The starting design was a nanobody that had no reliable modelled position on its target, an RNA polymerase sigma-70 region 4 domain-containing protein from Tsukamurella. All structures and outcomes here were computed, so they are plausible predictions that no experiment has checked.

Target sequence: MGRRTRTTDAWLRATLPPELYRVLQLRVTQGRTVDETAALLRTTPQAVRLQQHRALERIRCGLARSDAEAG

Starting nanobody: QVQLVETGGGLVQPGGSLRLSCTASGFLSRYDVINWVRQAPGKGLEWLSGINLNGGRKSYADSVKGRFTISRDNAKNTLYLQMNSLQPDDTAVYFCARSPDLPGFQLRGLYDYWGQGTQVTVSS

Predicted starting complex, target first:
């Protein structure tokens, strides 16, 4: 589990711009709420939700690209 | 866009069973997980189960393992949650929700599409 976590984290860092990766690190890895994340990033909850959405879309694109390259 | 619709909720006695359905309209990517989550009155969201759309791997929260079963009917673009041995603590609005599929990592709480929810009430 830990080794797969390191591999997934490295892929996320390569796939996402730093600001989007940081949002996921706070929200998922650290378990911060949207409000806490917004406070830590000195932004609004609405901006965090938008960045979260962008991160998820980038992840989907990255998964599709990785699959095409493997095939 | 993608639209998810939950059905199958209702009133059931303790120890009873229900099957919830989640029907998707629009595109579901093979890079997605469809999840069942619930929200009890006055409480936050609780993740229950997920199924990835590539290969159909299933996962469950410890609180429902052995009682709930997620399944998929690809022909009908529909997912199910079979809920057995229901207790009053299971009373909640149940949602299906989409998240991306990551190897060895699940993005809990980061859902980008939701259904409207279906009420499940477990009471004598």
């Amino acid at each position: 589990m830990g080794r797969r976590t390191r591999t997934t984290d490295a892929w996320l860092r390569a796939t996402l711009p730093p600001e989007l990766y940081r949002v996921l690190q706070l929200r998922v890895t650290q378990g911060r709420t949207v409000d806490e994340t917004a406070a830590l990033l000195r932004t609004t909850p609405q901006a965090v939700r938008l960045q979260q959405h962008r991160a998820l879309e980038r992840i989907r694109c990255g998964l599709a690209r990785s699959d095409a390259e493997a095939g | 866009q993608v639209q998810l619709v939950e059905t199958g909720g209702g009133l059931v006695q303790p120890g009873g069973s229900l099957r919830l359905s989640c029907t998707a309209s629009g595109f579901l990517s093979r890079y997605d997980v469809i999840n069942w989550v619930r929200q009890a009155p006055g409480k936050g969201l609780e993740w229950l189960s997920g199924i990835n759309l590539n290969g159909g791997r299933k996962s469950y929260a410890d609180s429902v393992k052995g009682r709930f079963t997620i399944s998929r009917d690809n022909a009908k673009n529909t997912l199910y949650l079979q809920m057995n041995s229901l207790q009053p603590d299971d009373t909640a609005v149940y949602f299906c929700a989409r998240s991306p599929d990551l190897p060895g990592f699940q993005l809990r709480g980061l859902y980008d599409y939701w259904g409207q929810g279906t009420q499940v009430t477990v009471s004598s």

Residues are numbered sequentially along each chain, not by an antibody scheme. Every substitution was made in the binder, and each round was compared with the best design so far, called the parent.

Round 1 made Gly109→Asn + Leu110→Val in CDR3, the third binding loop. Without a settled pose, neither old residue had contacts that could be assigned. Predicted binding improved, and both substitutions were kept. Val110 rested against the target's Arg27, Val28, Gln52 and Leu56, while Asn109 only grazed Arg27. The compact valine may have helped seat the loop, though the two effects could not be separated.

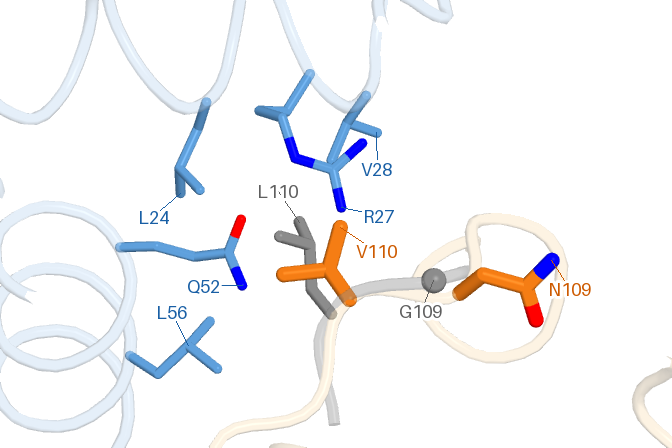
Gly109→Asn + Leu110→Val, with old side chains in gray, new ones in orange, and target Leu24, Arg27, Val28, Gln52 and Leu56 in blue. Each close-up shows one of several predicted models, with close polar atoms joined by dashes; only those that persist from model to model count as bonds in the text.

Round 2 tried Pro100→Val in CDR3, where proline lay against target Leu56, Ile59 and Arg60. The variant was a better predicted binder and became the parent. Valine covered the same residues, while binder Asn109 gained packing and a hydrogen bond at target Arg27, and Val110 left Arg27 and Val28. Removing proline's backbone constraint probably let the loop settle differently while staying nonpolar here.

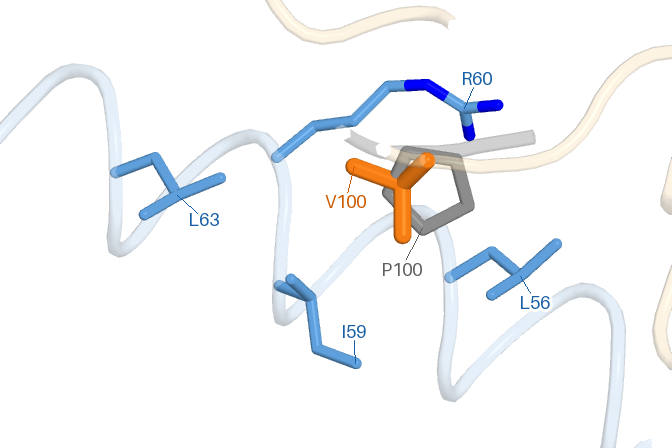
Pro100→Val beside target Leu56, Ile59, Arg60 and Leu63.

Round 3 combined Tyr31→Leu + Asn109→Trp. In CDR1, Tyr31 packed against target Leu63, Ala64 and Asp67 and hydrogen-bonded to Asp67, while Asn109 engaged target Arg27. Predicted binding was greatly reduced. Leucine kept Leu63 and Ala64 but lost Asp67, and tryptophan retained only a main-chain hydrogen bond to Arg27. Losing either polar side chain could have been responsible.

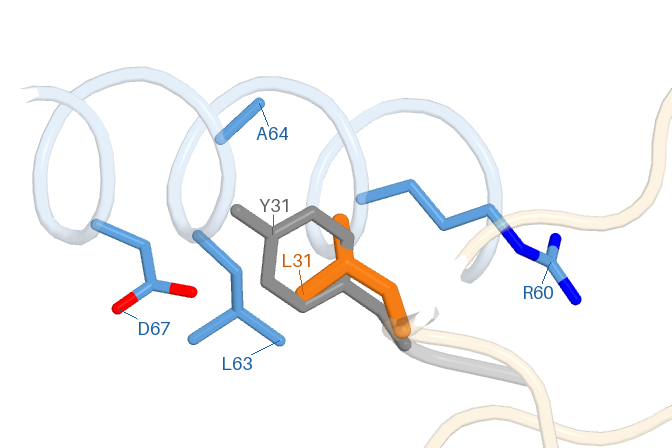
Tyr31→Leu with target Arg60, Leu63, Ala64 and Asp67.

Round 4 made Asp112→Asn in CDR3. The aspartate touched target His53 and Leu56 and formed a salt bridge with Arg60, but also sat near the negative Glu57. The substitution was computed to be unfavorable. Asparagine hydrogen-bonded to His53 and Glu57 but gave up the bridge, suggesting that the charge pair was worth more than the new bonds and the relief from repulsion.

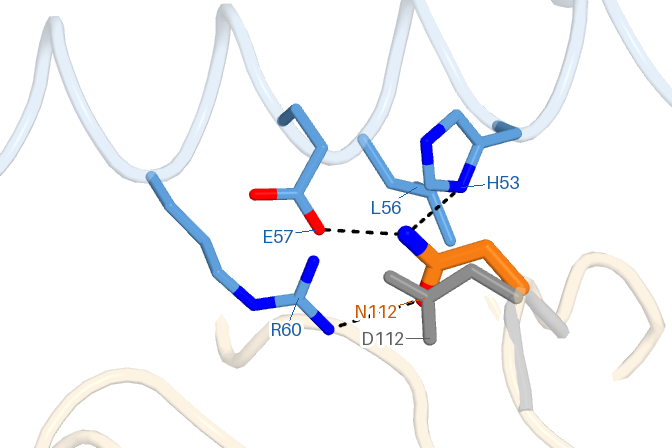
Asp112→Asn among target His53, Leu56, Glu57 and Arg60.

Round 5 paired Asn52→Ser + Asn109→Asp. Asn52 in CDR2 had no lasting target contact, whereas Asn109 met target Arg27 through both side chain and backbone. Predicted binding was essentially unchanged, and the parent stayed. Ser52 also found no partner, and Asp109 kept just the backbone hydrogen bond, so the asparagine's side-chain contacts seemed dispensable.

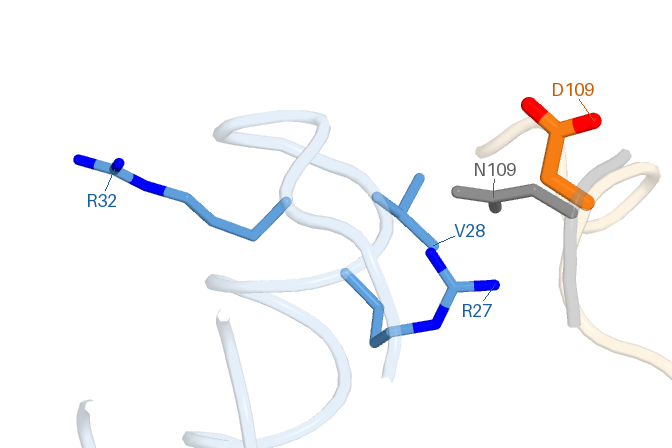
Asn109→Asp near target Arg27, Val28 and Arg32.

Round 6 tested Phe105→Asp, replacing a CDR3 ring that lay on target Leu12, Leu24 and Val28. The change was computed to be about neutral and was not kept. Aspartate left that hydrophobic patch, but binder Gln106 gained a hydrogen bond to target Thr8, as did binder Asp112 to target His53. Such rearrangement may have offset the lost packing and the hydrogen bonds lost by binder Pro103 and Asn109.

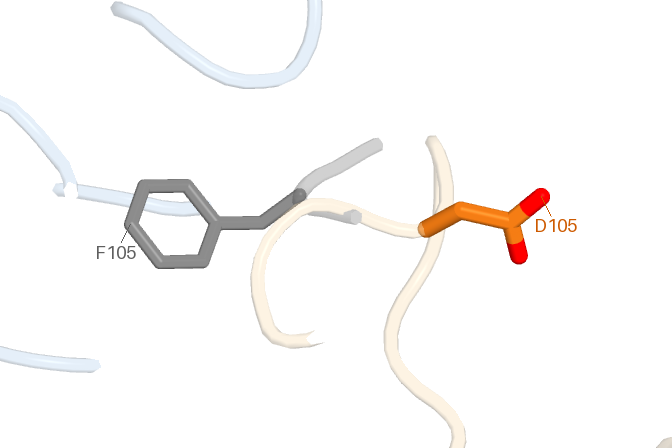
Phe105→Asp, with the old binder laid onto the new pose and no target residue near enough to draw.

Round 7 introduced Asn54→Arg + Tyr111→His. Asn54 in CDR2 had no regular partner, and Tyr111 in CDR3 only brushed target Gln52 and Leu56. Predicted binding improved, and both were carried forward. Arg54 formed a salt bridge with target Asp67, and the His111 backbone hydrogen-bonded to Gln52. Binder Asp112 also gained a bond to target His53, while Asn109 lost its side-chain contacts. The long cation and the smaller ring may each have helped.

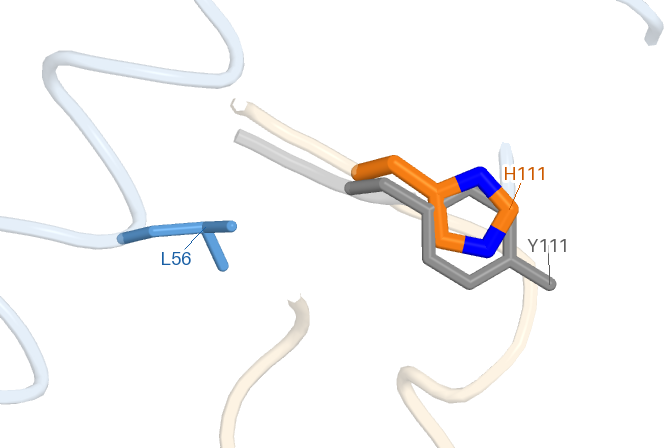
Tyr111→His next to target Leu56.

Round 8 made Arg30→Lys + Arg98→His. Arg30 in CDR1 formed a salt bridge with target Asp67, and Arg98 in CDR3 formed one with target Glu57 while lying near the target's positive Arg60. The result was a poorer predicted binder. Lys30 hardly reached Asp67, and His98 hydrogen-bonded to Arg60 instead of pairing with Glu57. The loss of one or both bridges was the likely cost.

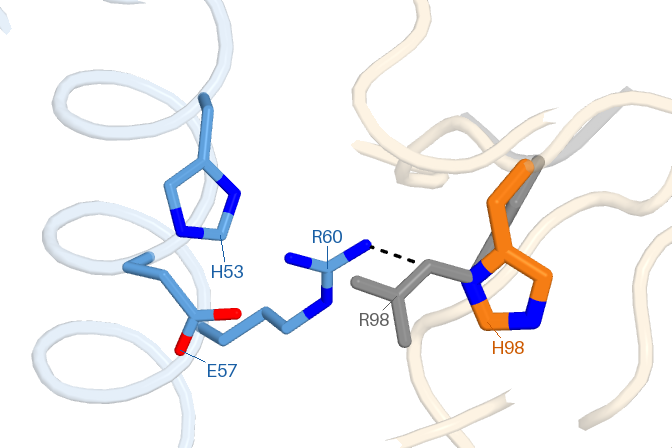
Arg98→His with target His53, Glu57 and Arg60.

Round 9 tried Tyr31→Asn + His111→Ile, altering the ring on target Leu63, Ala64 and Asp67 and the residue bonded to target Gln52. The pair was computed to be strongly unfavorable. Asn31 touched only Leu63, and Ile111 lost the backbone hydrogen bond. Asparagine was probably too short to replace tyrosine, and branched isoleucine may have shifted the main chain.

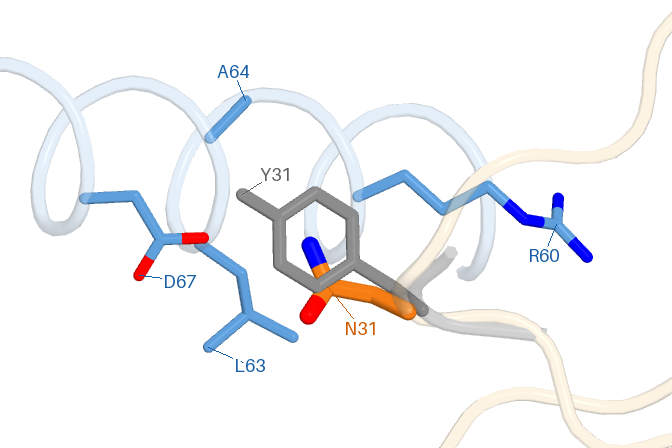
Tyr31→Asn beside target Arg60, Leu63, Ala64 and Asp67.

Round 10 combined Arg30→Asn + Tyr113→Val. Arg30 paired with target Asp67, and Tyr113 in CDR3 leaned on target His53. Predicted binding stayed about the same, and the parent was retained. Neither new residue held a target contact, which suggested that both old interactions contributed little.

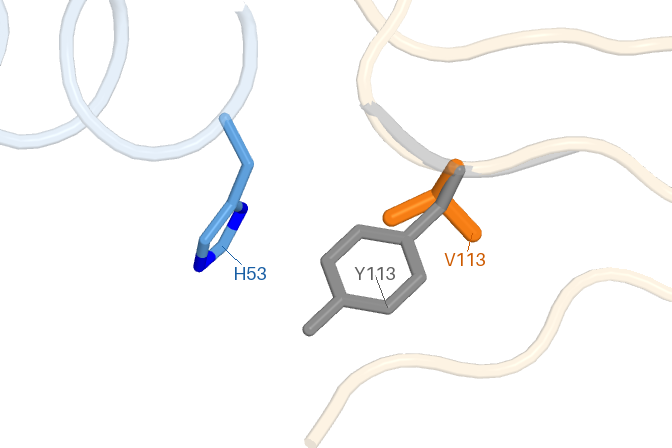
Tyr113→Val near target His53.

Round 11 made Asp101→Leu + Leu102→Pro in CDR3. Asp101 scarcely met target Leu63, while Leu102 nestled among target Thr8, Trp11, Leu12 and Ile59. This gave a much poorer predicted binder. Leu101 added no contact, and Pro102 lost Thr8. Despite some new packing elsewhere, binder Phe105 and Leu107 left target Leu24, and His111 lost its bond to target Gln52. Proline may have distorted the loop, although Leu101 could have shared the blame.

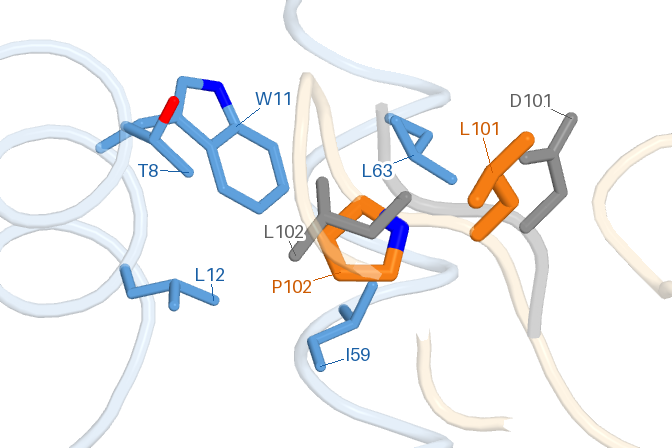
Asp101→Leu + Leu102→Pro with target Thr8, Trp11, Leu12, Ile59 and Leu63.

Round 12 restored two starting residues with Arg54→Asn + Val110→Leu. Arg54 paired with target Asp67, and Val110 sat on target Gln52 and Leu56. Predicted binding fell sharply. The salt bridge disappeared, and although leucine also reached target Arg27 and Val28, its neighbors Asn109 and His111 lost their backbone hydrogen bonds to the target. The longer side chain perhaps propped the loop away, adding to any cost of the missing charge.

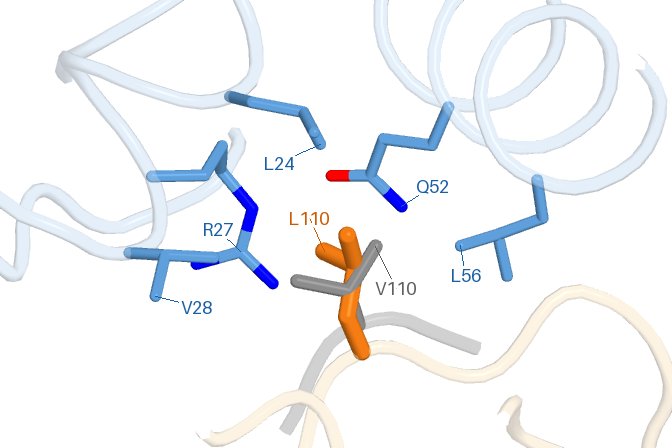
Val110→Leu among target Leu24, Arg27, Val28, Gln52 and Leu56.

Round 13 tested Tyr31→His + His111→Tyr. Tyr31 spanned target Leu63, Ala64 and Asp67, and the His111 backbone bonded to target Gln52. The exchange was computed to be highly unfavorable. His31 preserved the hydrogen bond to Asp67 but missed Ala64. Tyr111 lost the Gln52 bond, and binder Asp112 lost its bond to target His53. Reduced ring coverage, a displaced CDR3, or both could explain the result.

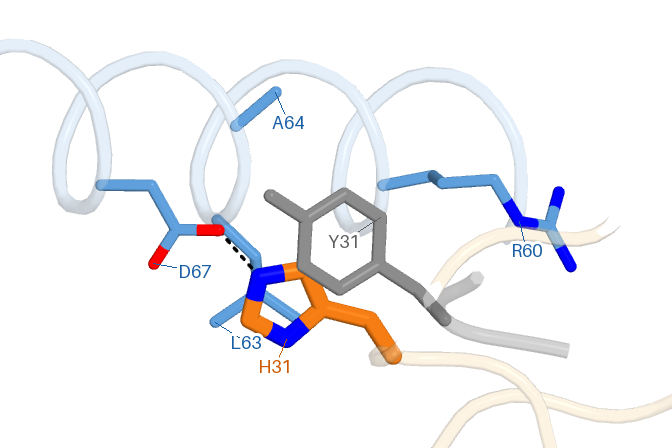
Tyr31→His with target Arg60, Leu63, Ala64 and Asp67.

Round 14 paired Phe105→Leu + Gln106→Asn in CDR3. Phe105 covered target Leu12, Leu24 and Val28, while Gln106 skimmed Val28. Predicted binding was effectively unchanged, and neither was adopted. Leu105 kept only Val28, Asn106 remained marginal, and binder Val110 replaced Leu107 against target Leu24. As in round 6, the phenyl ring appeared optional despite its hydrophobic contacts.

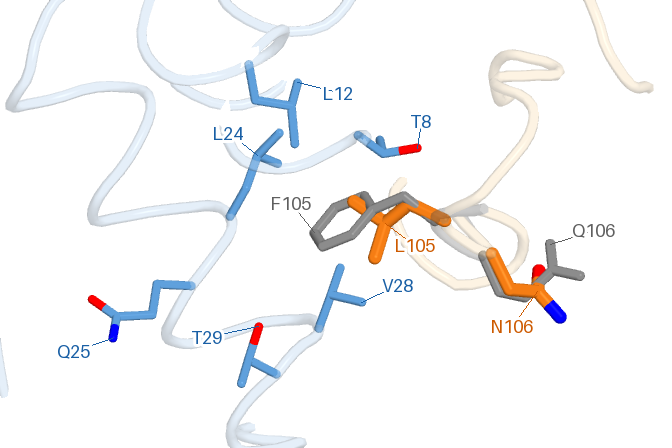
Phe105→Leu + Gln106→Asn near target Thr8, Leu12, Leu24, Gln25, Val28 and Thr29.

Round 15 made Tyr31→Asp + Gly104→Ala. Tyr31 lay along target Leu63, Ala64 and Asp67, and Gly104 in CDR3 lightly touched target Thr8. The variant was a far poorer predicted binder. Asp31 packed only against Leu63 and put a negative charge beside Asp67, while Ala104 still just grazed Thr8. Lost packing and repulsion were the likelier causes, though replacing a flexible glycine might also have mattered.

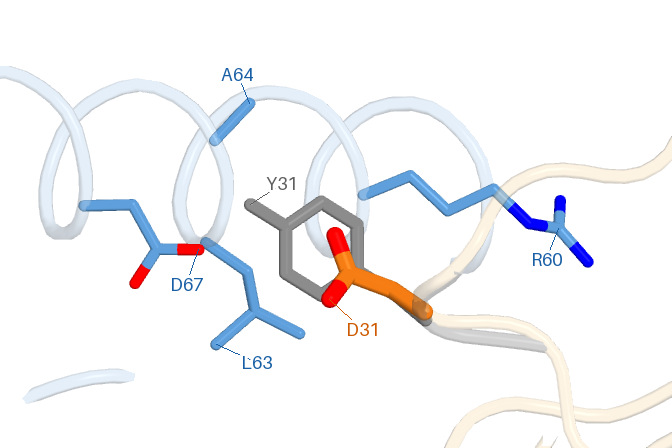
Tyr31→Asp beside target Arg60, Leu63, Ala64 and Asp67.

Round 16 tried Arg30→Lys alone, at the CDR1 salt bridge to target Asp67. It was computed to be roughly neutral, and the parent stood. Lysine made only glancing contact with Asp67, which binder Tyr31 and Arg54 still engaged. This pointed to Arg98→His as the probable source of the loss in round 8.

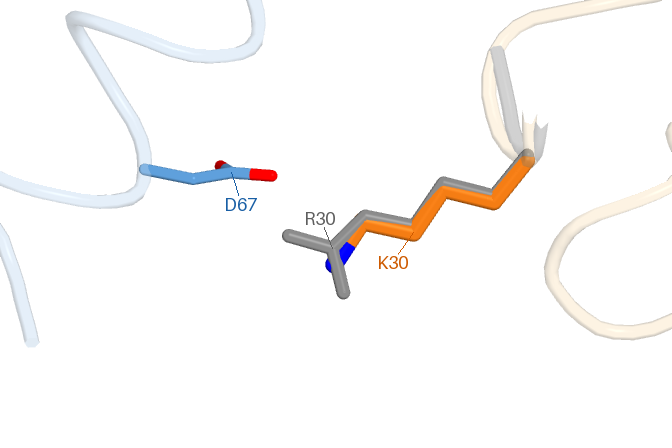
Arg30→Lys next to target Asp67.

Round 17 combined Tyr31→Val + Asn109→Glu. Tyr31 contacted target Leu63, Ala64 and Asp67, and the Asn109 backbone bonded to target Arg27. Predicted binding was heavily reduced. Val31 touched target Arg60 and Leu63 but neither Ala64 nor Asp67, whereas Glu109 kept the backbone bond. Since an earlier parent had tolerated an acid at position 109, the missing tyrosine was the stronger suspect.

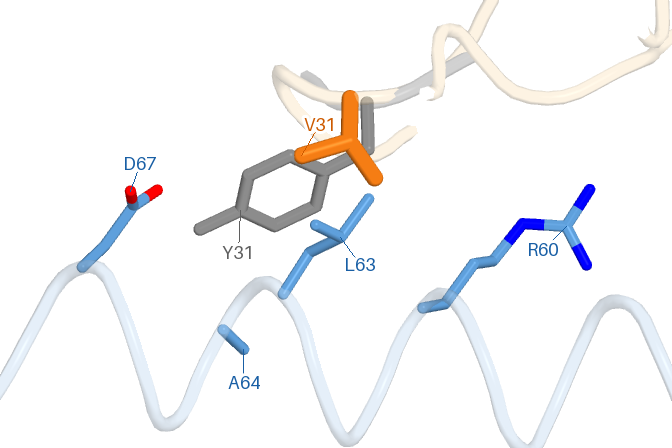
Tyr31→Val with target Arg60, Leu63, Ala64 and Asp67.

Round 18 made Ser29→Val + Arg30→Ala in CDR1, where Ser29 brushed target Arg60 and Arg30 paired with target Asp67. The pair was computed to be unfavorable. Val29 remained at the fringe of Arg60, and Ala30 had no stable partner. The contacts did not explain this, because the same bridge had been lost without evident cost in rounds 10 and 16.

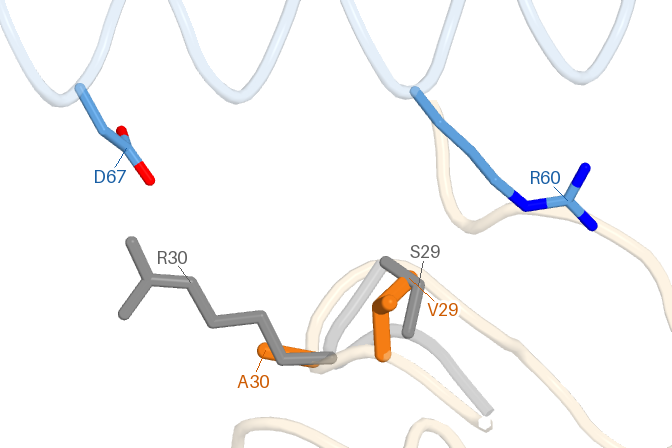
Ser29→Val + Arg30→Ala near target Arg60 and Asp67.

The best design was the one from round 7, carrying Asn54→Arg + Pro100→Val + Gly109→Asn + Leu110→Val + Tyr111→His. It was a far better predicted binder than the start and had a confidently modelled interface.

Final nanobody: QVQLVETGGGLVQPGGSLRLSCTASGFLSRYDVINWVRQAPGKGLEWLSGINLRGGRKSYADSVKGRFTISRDNAKNTLYLQMNSLQPDDTAVYFCARSVDLPGFQLRNVHDYWGQGTQVTVSS

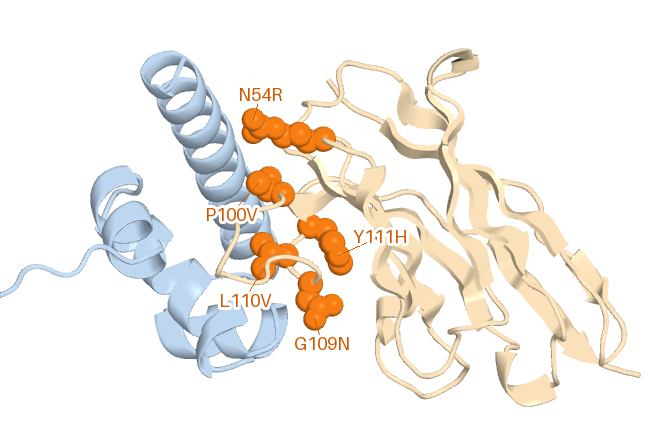
The whole final complex, with the target in pale blue, the binder in pale orange, and side chains that differ from the start as orange spheres.

Against this helical target, the predictions favored a CDR3 with aliphatic side chains: Val100, Leu107 and Val110 around target Leu56, and Leu102 against target Trp11, Leu12 and Ile59. They also favored backbone hydrogen bonds from binder positions 109 and 111 to target Arg27 and Gln52, seen together with valine at 110 and histidine at 111. In CDR1 they favored Tyr31, whose ring and hydroxyl suited target Leu63, Ala64 and Asp67. Every variant lacking it fared far worse, although each carried a second substitution.

The preferred charges were complementary, with binder Asp112 facing target Arg60, binder Arg98 facing Glu57, and binder Arg54 facing Asp67. Binder Asp32 also paired with Arg60 but was never varied. Side chains at binder positions 30, 52, 105, 106, 109 and 113 tolerated at least some change. The predictions argued against replacing Tyr31, neutralizing Asp112 or Arg98, and, less certainly, placing proline at 102 or leucine at 110, where the variants lost backbone hydrogen bonds to the target.